The target is Immunity protein 50 from Paenibacillus, or possibly one domain of it.

Target sequence: MNFIRNFQLISEKISTPIREIDFKFVSSIRYYIDYNKHYDEVSFLEVGYVLEPALEKQRYQVLLGFSEVTLLNLSGFGGSFNQLVGFKINDMKDRNWEANQRYHVHDYENDVMSFYCKTIEVLSIKTIS

Starting minibinder: GESKEHESPNGAARATRRPRRRNGKDGYKHTFELDLTRADNPSQEDFQRIFSQFQELVAESRS

Structure prediction before any mutation:
Amino acid sequence: MNFIRNFQLISEKISTPIREIDFKFVSSIRYYIDYNKHYDEVSFLEVGYVLEPALEKQRYQVLLGFSEVTLLNLSGFGGSFNQLVGFKINDMKDRNWEANQRYHVHDYENDVMSFYCKTIEVLSIKTIS
Amino acid sequence: GESKEHESPNGAARATRRPRRRNGKDGYKHTFELDLTRADNPSQEDFQRIFSQFQELVAESRS
Repeated sequence: MNFIRNFQLISEKISTPIREIDFKFVSSIRYYIDYNKHYDEVSFLEVGYVLEPALEKQRYQVLLGFSEVTLLNLSGFGGSFNQLVGFKINDMKDRNWEANQRYHVHDYENDVMSFYCKTIEVLSIKTIS
Repeated sequence: GESKEHESPNGAARATRRPRRRNGKDGYKHTFELDLTRADNPSQEDFQRIFSQFQELVAESRS
């Protein structure tokens, strides 16, 4: 997943290669509007994910930051944890030449969270006992 | 200071609206936060209602 900025924070902490299927739950959502470096009003999204790597007993919480988010749709959330089924990050460069819609992020089985964004960055990772 | 926060009745989700105050970028219009690790998480209906209210606030602030 070399398209994710600061991905080494994950690969240094988790001994097995991480796959999209390892993203199991959403633990937090923070969505806000601010200015980018060009002083345009844009949306930012921070999502906490629970990762359950297949060959490890440990679970991890990873906070991802998404810049210049568009077409955010949230549905089906509620209760203690919201499960992701079919978590996927699609690189849209061949279909969208606009830089601000580079990635499409969704869970294609249930589609409880869907959006487009310009960049993806690892903000933090911690082990959950 | 007063606040125009929309507090969630469930405590796990909320939307806030504040005038901008940061230097050169004074204030930000809206923030939606949800912590799904809390035991008092909103029902699916309450979550959707709170998120829809947030989207209306964002739409109102666009001129």

All structures and binding effects described here were computed rather than measured, and they may be mistaken.

## Round 1: A loop and a helix position

The first mutations in the binder were N41→D + F47→M, in a loop and the helix that follows it. The starting design had no reliable placement on the target, so neither original residue had contacts to speak of.

Predicted binding was reduced, and the starting design was kept. The variant could not be placed reliably either, which left no contacts to explain the drop.

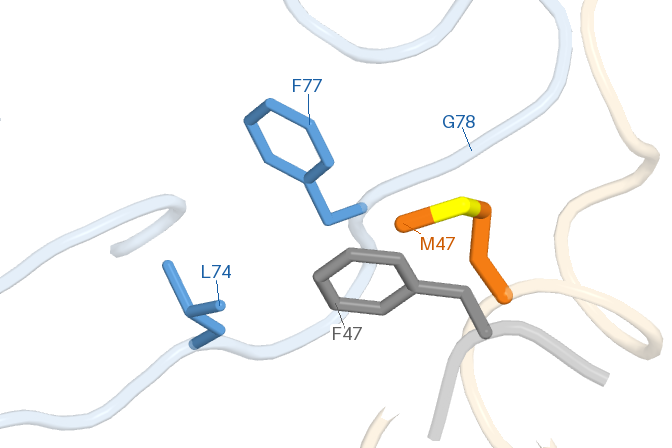
F47→M near target L74, F77 and G78, with the old side chain in gray, the new one in orange and target residues in blue. The close-ups each come from a single predicted structure, whose polar contacts are dashed; only those that persist from model to model count as bonds in the text.

## Round 2: Two acids in the helix

F47→E + Q48→D put two negative charges at neighboring helix positions, neither of which had an established partner on the target.

The result was a poorer predicted binder and was dropped. Its position on the target was still uncertain. Aspartate is a weak helix former and adjacent acids can repel, so the helix itself may have suffered.

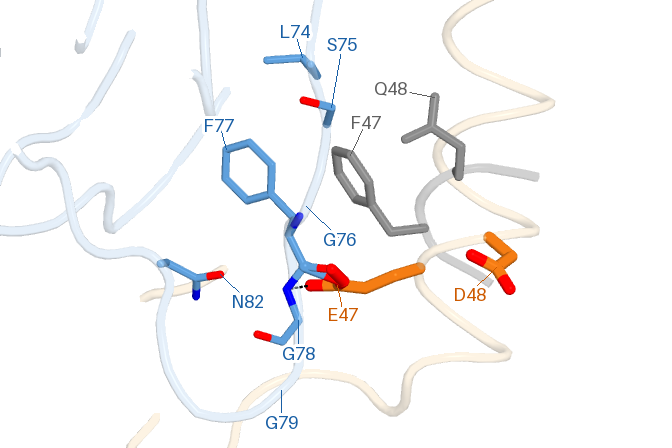
F47→E + Q48→D, shown with target L74 through G79 and N82.

## Round 3: Two leucines

F32→L + N41→L replaced an aromatic residue in the binder's third strand and a polar one in the loop. Again there were no trustworthy contacts to start from.

Predicted binding was essentially unchanged, and the starting design stayed. With neither version convincingly docked, the tie said little about what these positions needed.

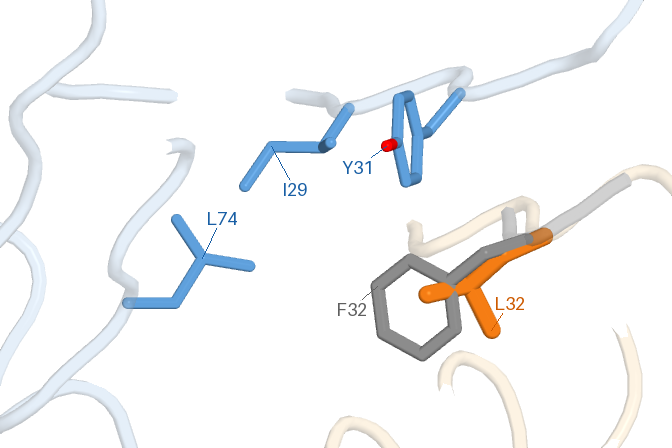
F32→L beside target I29, Y31 and L74.

## Round 4: Where the loop meets the helix

N41→Q + Q44→R lengthened the loop's amide side chain and placed a positive charge early in the helix. Neither old residue had a defined contact.

Predicted binding improved, making this the best design so far. The binder now had a credible position on the target. Its Q41 formed a hydrogen bond to the backbone of target S80, and its R44 rested against target G76. Glycine-rich loops leave their backbone accessible, and long polar side chains may be well suited to reaching it. How much each mutation contributed was unclear.

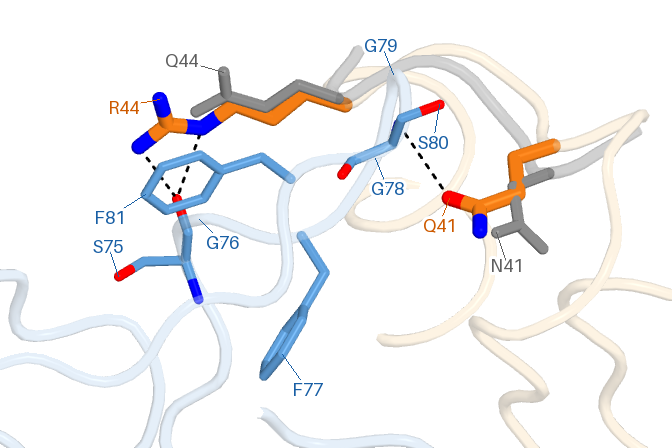
N41→Q + Q44→R along the target loop from S75 to F81.

## Round 5: Two hydrophobic side chains

Next came F32→Y + L36→T. Binder F32 lay against target L74 and paired its backbone with target Y31. Binder L36, just past the third strand, nestled among target V26, S27, F77 and N82, with a backbone hydrogen bond to S27.

Predicted binding fell sharply, and the pair was discarded. The variant had no dependable docking position. Both mutations added a hydroxyl to a nonpolar side chain, and threonine is also shorter than leucine. Burying a polar group, or leaving the space around position 36 underfilled, could account for the loss.

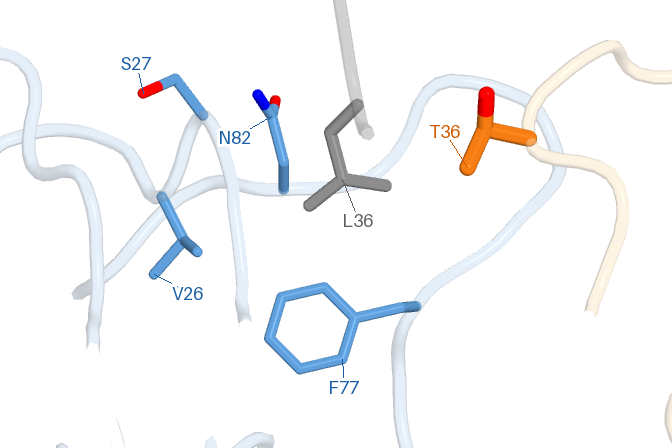
L36→T with target V26, S27, F77 and N82, the variant overlaid on the earlier design's pose.

## Round 6: Methionine and phenylalanine

E33→M + Q55→F exchanged two polar binder residues for hydrophobic ones. E33, in the third strand, formed a salt bridge with target R30, while Q55 in the helix only grazed target L72.

This pair was expected to hurt binding and was not kept. The model no longer settled on a clear complex. Methionine cannot supply a negative charge to pair with arginine, which made the lost salt bridge a plausible cause, though the new phenylalanine may also have mattered.

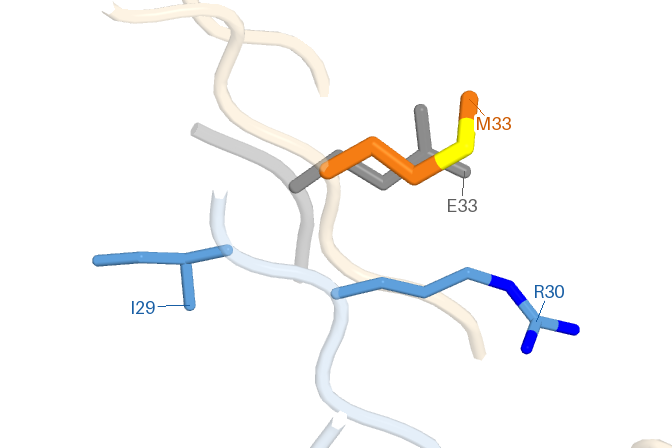
E33→M next to target I29 and R30.

## Round 7: Around target F77

L34→G + F47→M altered two binder residues that both leaned on target F77. L34 also pressed against target I29 and shared backbone hydrogen bonding with it.

The variant was a much poorer predicted binder and was set aside. It could not be positioned with confidence. Glycine removes the side chain entirely and makes a strand floppier, so it probably weakened both the hydrophobic contact and the strand pairing. Methionine at 47 had now appeared in two unfavorable pairs, but never alone.

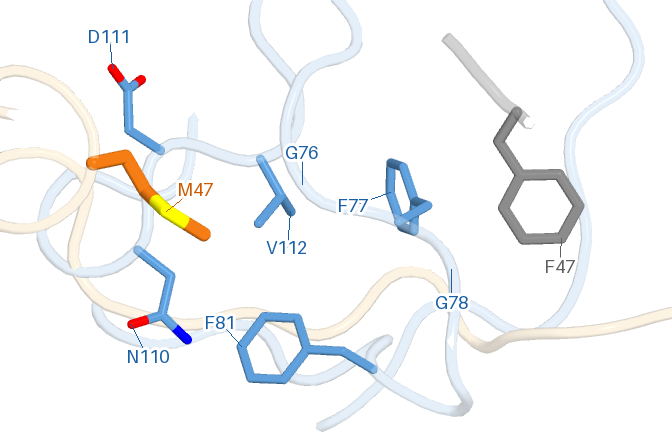
F47→M near target G76, F77, G78, F81 and N110 through V112, with the variant superimposed on the earlier design's pose.

## Round 8: Charges along the third strand

In K25→E + E33→L, the first mutation reversed the charge of a binder lysine lying against target Y39. The second replaced the glutamate paired with target R30.

Predicted binding was reduced, so neither was carried forward. No reliable contacts remained to inspect. Leucine, like methionine before it, offered the arginine no opposite charge. Losing lysine's long chain against the tyrosine ring may have added to the cost.

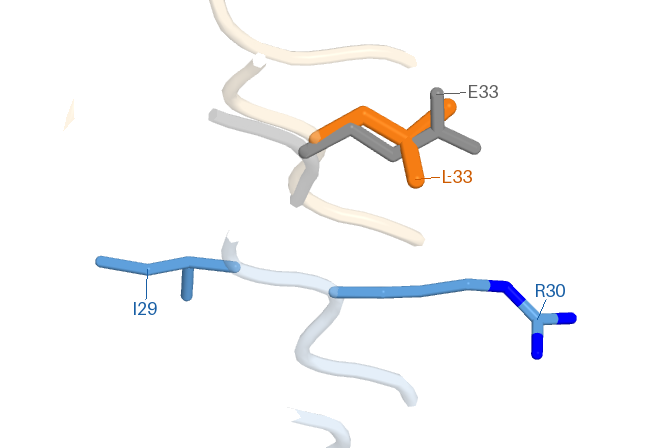
E33→L beside target I29 and R30.

## Round 9: Glutamine and glycine

E33→Q + R44→G swapped the partner of target R30 for its neutral counterpart and removed the binder side chain that rested on target G76.

These mutations were predicted to diminish binding and were rejected. The binder's placement again became uncertain. Glutamine keeps roughly the shape of glutamate, so the result hinted that the charge itself mattered. However, glycine at 44 could also have loosened the helix or given up a useful contact.

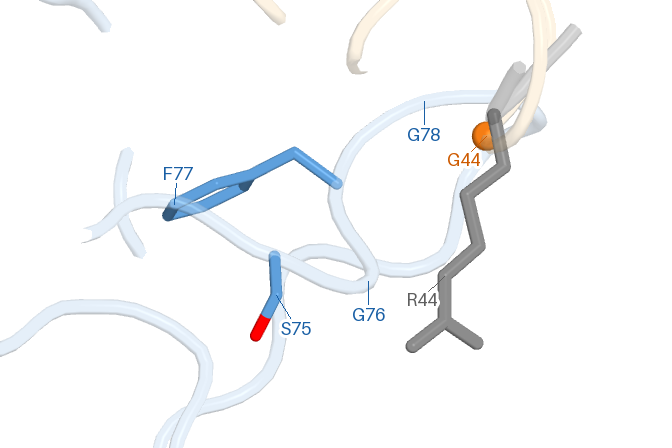
R44→G by the target loop from S75 to G78.

## Round 10: Neighboring acids

E33→K + D35→E changed two acidic residues in the binder's third strand. E33 held the salt bridge to target R30, and D35 only brushed target S27.

Predicted binding dropped steeply, leaving the round 4 design in place. The variant lacked a convincing bound arrangement. A lysine facing the target's arginine would turn attraction into repulsion, which may explain why the loss exceeded those with neutral residues at 33. The mutation at 35 could have contributed too.

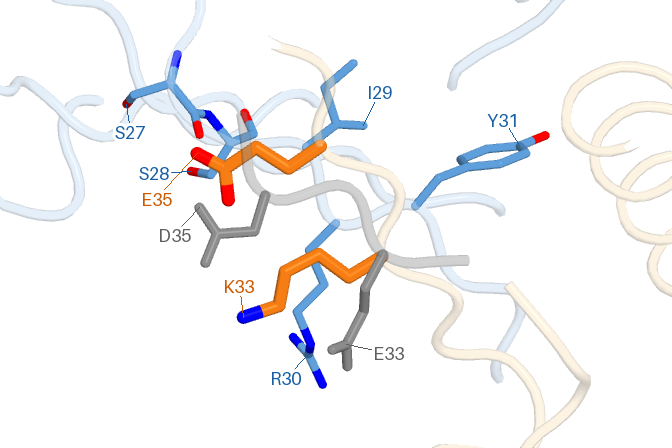
E33→K + D35→E opposite target S27 through Y31, with the variant laid over the earlier design's pose.

## Round 11: An aspartate and a proline

D35→L + P42→I followed. Binder D35 made only its glancing contact with target S27, while P42, in the loop before the helix, had a backbone hydrogen bond with target G79.

The pair was expected to hurt binding badly and was dropped. No trustworthy complex emerged. Proline restricts the backbone and may have held the loop in shape for that hydrogen bond. Both mutations tried at 35 had also accompanied large losses, so D35 may have had a role its sparse contacts did not reveal.

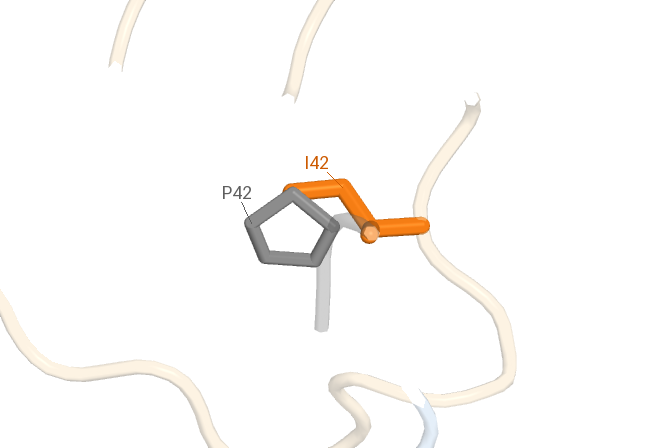
P42→I with the variant overlaid on the earlier design's pose, where no target residue is near enough to be drawn.

## Round 12: Moving a positive charge

N23→R + K29→T added a positive charge to a binder loop and removed one from the third strand. N23 lay against target Y39. K29 lay against target Y32, close to the like charge of target R30.

Predicted binding improved greatly, and this became the best design so far. Binder T29 sat against target D34 and formed a hydrogen bond with it, while binder R23 only skimmed target K37 and Y39. Relief of repulsion, together with a new hydrogen bond from a residue that suits strands, seemed the likeliest explanation, although T29 was not tested alone.

Contacts shifted elsewhere too. Binder F47 gained a contact with target S75. The salt bridge from binder R22 to target D34 disappeared, as did the hydrogen bond from binder Q48 to the backbone of target L74 and the contact between binder F51 and target L72.

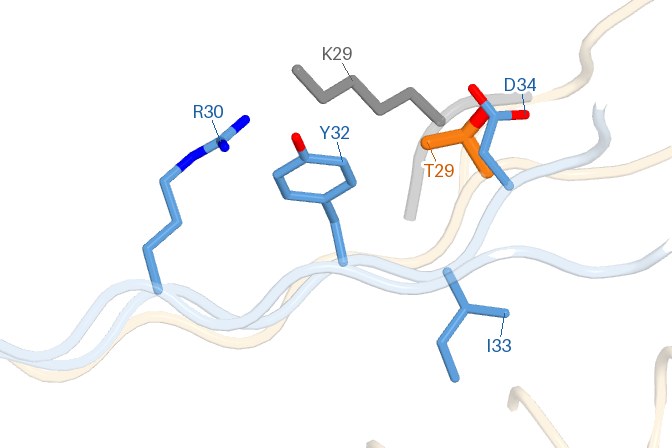
K29→T among target R30, Y32, I33 and D34.

## Round 13: The far end of the helix

F54→Y + R62→A changed a binder ring that rested on target Y31 and an arginine that formed a salt bridge with target E41.

The outcome was a poorer predicted binder, and the round 12 design was retained. Binder Y54 still lay on target Y31, but A62 made no lasting contact, so the missing salt bridge was the most direct suspect. Binder Q41 also lost its hydrogen bond to target S80, and binder F47 its contact with target S75. Binder R20 shifted from packing against target D34 to target Y35.

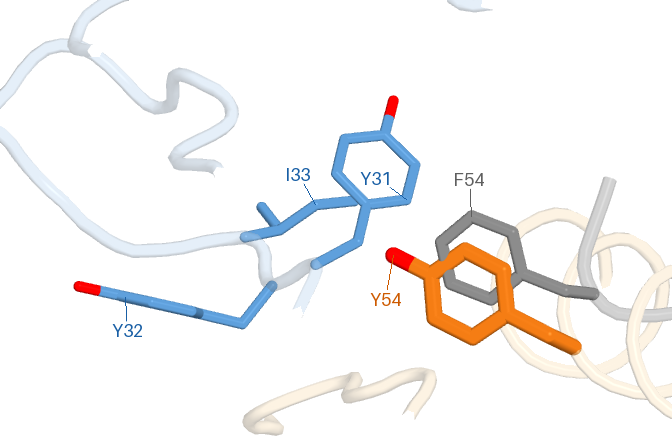
F54→Y alongside target Y31, Y32 and I33.

## Round 14: Valine and tryptophan

R22→V + F51→W involved the binder's second strand and its helix. R22 made only light contact with target Y35, N36 and K37, and F51 sat against target L74.

The pair was predicted to boost binding and became the best design so far. Binder V22 tucked against target Y35 and Y39, and the larger ring of binder W51 reached target Y31 and L72 as well as L74. Binder R20 again traded its packing against target D34 for Y35. A compact, strand-friendly hydrophobic residue plausibly suited the two tyrosines better than a flexible charged one, though the mutations were made together.

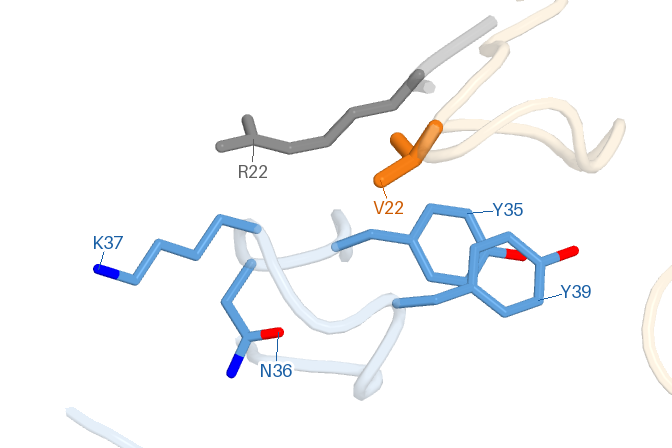
R22→V with target Y35, N36, K37 and Y39.

## Round 15: Two original residues

R44→Q + W51→F restored two of the binder's starting residues. R44 lay against target G76 and hydrogen-bonded to its backbone, while W51 spanned target Y31, L72 and L74.

Predicted binding stayed about the same, and the round 14 design was kept. Binder Q44 made the same hydrogen bond and touched target G78 as well as G76. Binder F51 reached only target L74. Unless the two effects cancelled, neither the charge at 44 nor the bigger ring at 51 was essential. That pointed, tentatively, to Q41 and V22 as the more useful halves of their earlier pairs.

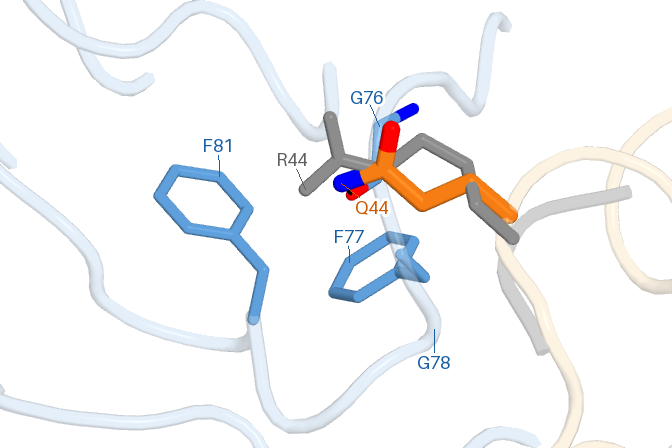
R44→Q beside target G76, F77, G78 and F81.

## Round 16: Near target H38 and Y39

R23→I + D26→R changed a binder loop residue that now rested on target H38 and a strand residue whose backbone hydrogen-bonded to target Y39.

Predicted binding was effectively unchanged, and the pair was not adopted. Binder I23 still lay on target H38, and binder R26 kept the backbone hydrogen bond. Neither contact appeared to depend on a particular side chain, which also fit the idea that T29 had driven the gain in round 12.

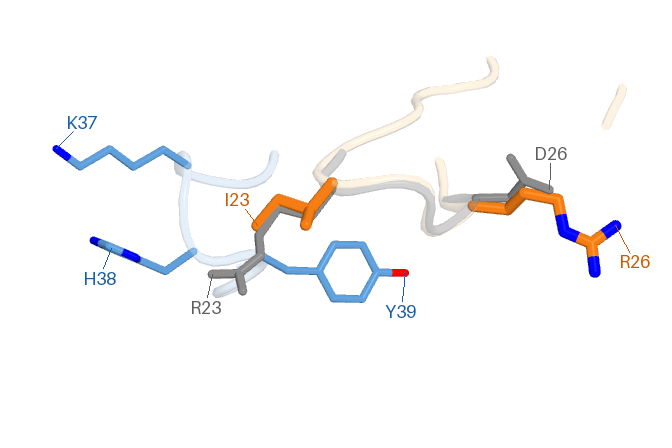
R23→I + D26→R near target K37, H38 and Y39.

## What this target wants

The best design overall came from round 14. It carried R22→V + N23→R + K29→T + N41→Q + Q44→R + F51→W and was a far better predicted binder than the start, with a confidently modelled interface.

Final sequence: GESKEHESPNGAARATRRPRRVRGKDGYTHTFELDLTRADQPSREDFQRIWSQFQELVAESRS

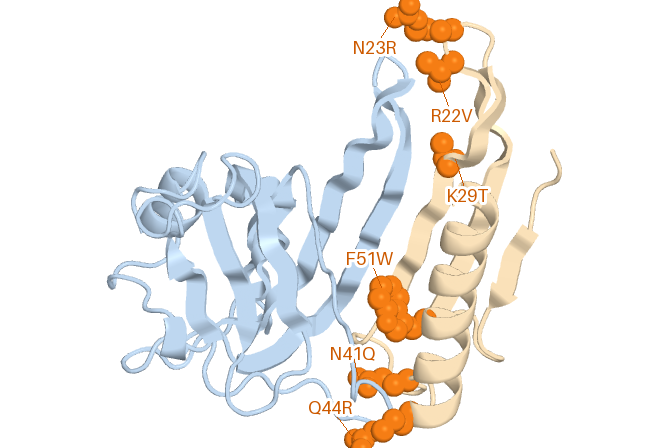
The whole final complex, with the target in pale blue, the binder in pale orange and the side chains that differ from the start as orange spheres.

The predictions favor a binder that pairs backbone to backbone with the target's strand, through binder H30, F32, L34 and L36 opposite target I33, Y31, I29 and S27. They favor substantial nonpolar side chains at binder 32, 34 and 36, covering target V26, I29, L74 and F77. The helix adds aromatic rings at 47, 51 and 54 against the same region and target Y31. Either phenylalanine or tryptophan appears acceptable at 51.

Around that core, the predictions favor matched charges: binder E33 with target R30, binder R62 with target E41, and binder R20 with target D34. A small, neutral polar residue suits binder position 29, and a compact hydrophobic one suits 22, against target Y35 and Y39. The target's glycine-rich loop is met by binder Q41, P42 and a long polar side chain at 44. Binder positions 23 and 26 look tolerant.

The predictions argue against removing the acid at binder 33, placing lysine near target R30, shrinking the hydrophobic strand residues or making them polar, and disturbing binder F47, D35, P42 or R62. Because every mutation was tested as half of a pair, these preferences for individual positions remain inferences.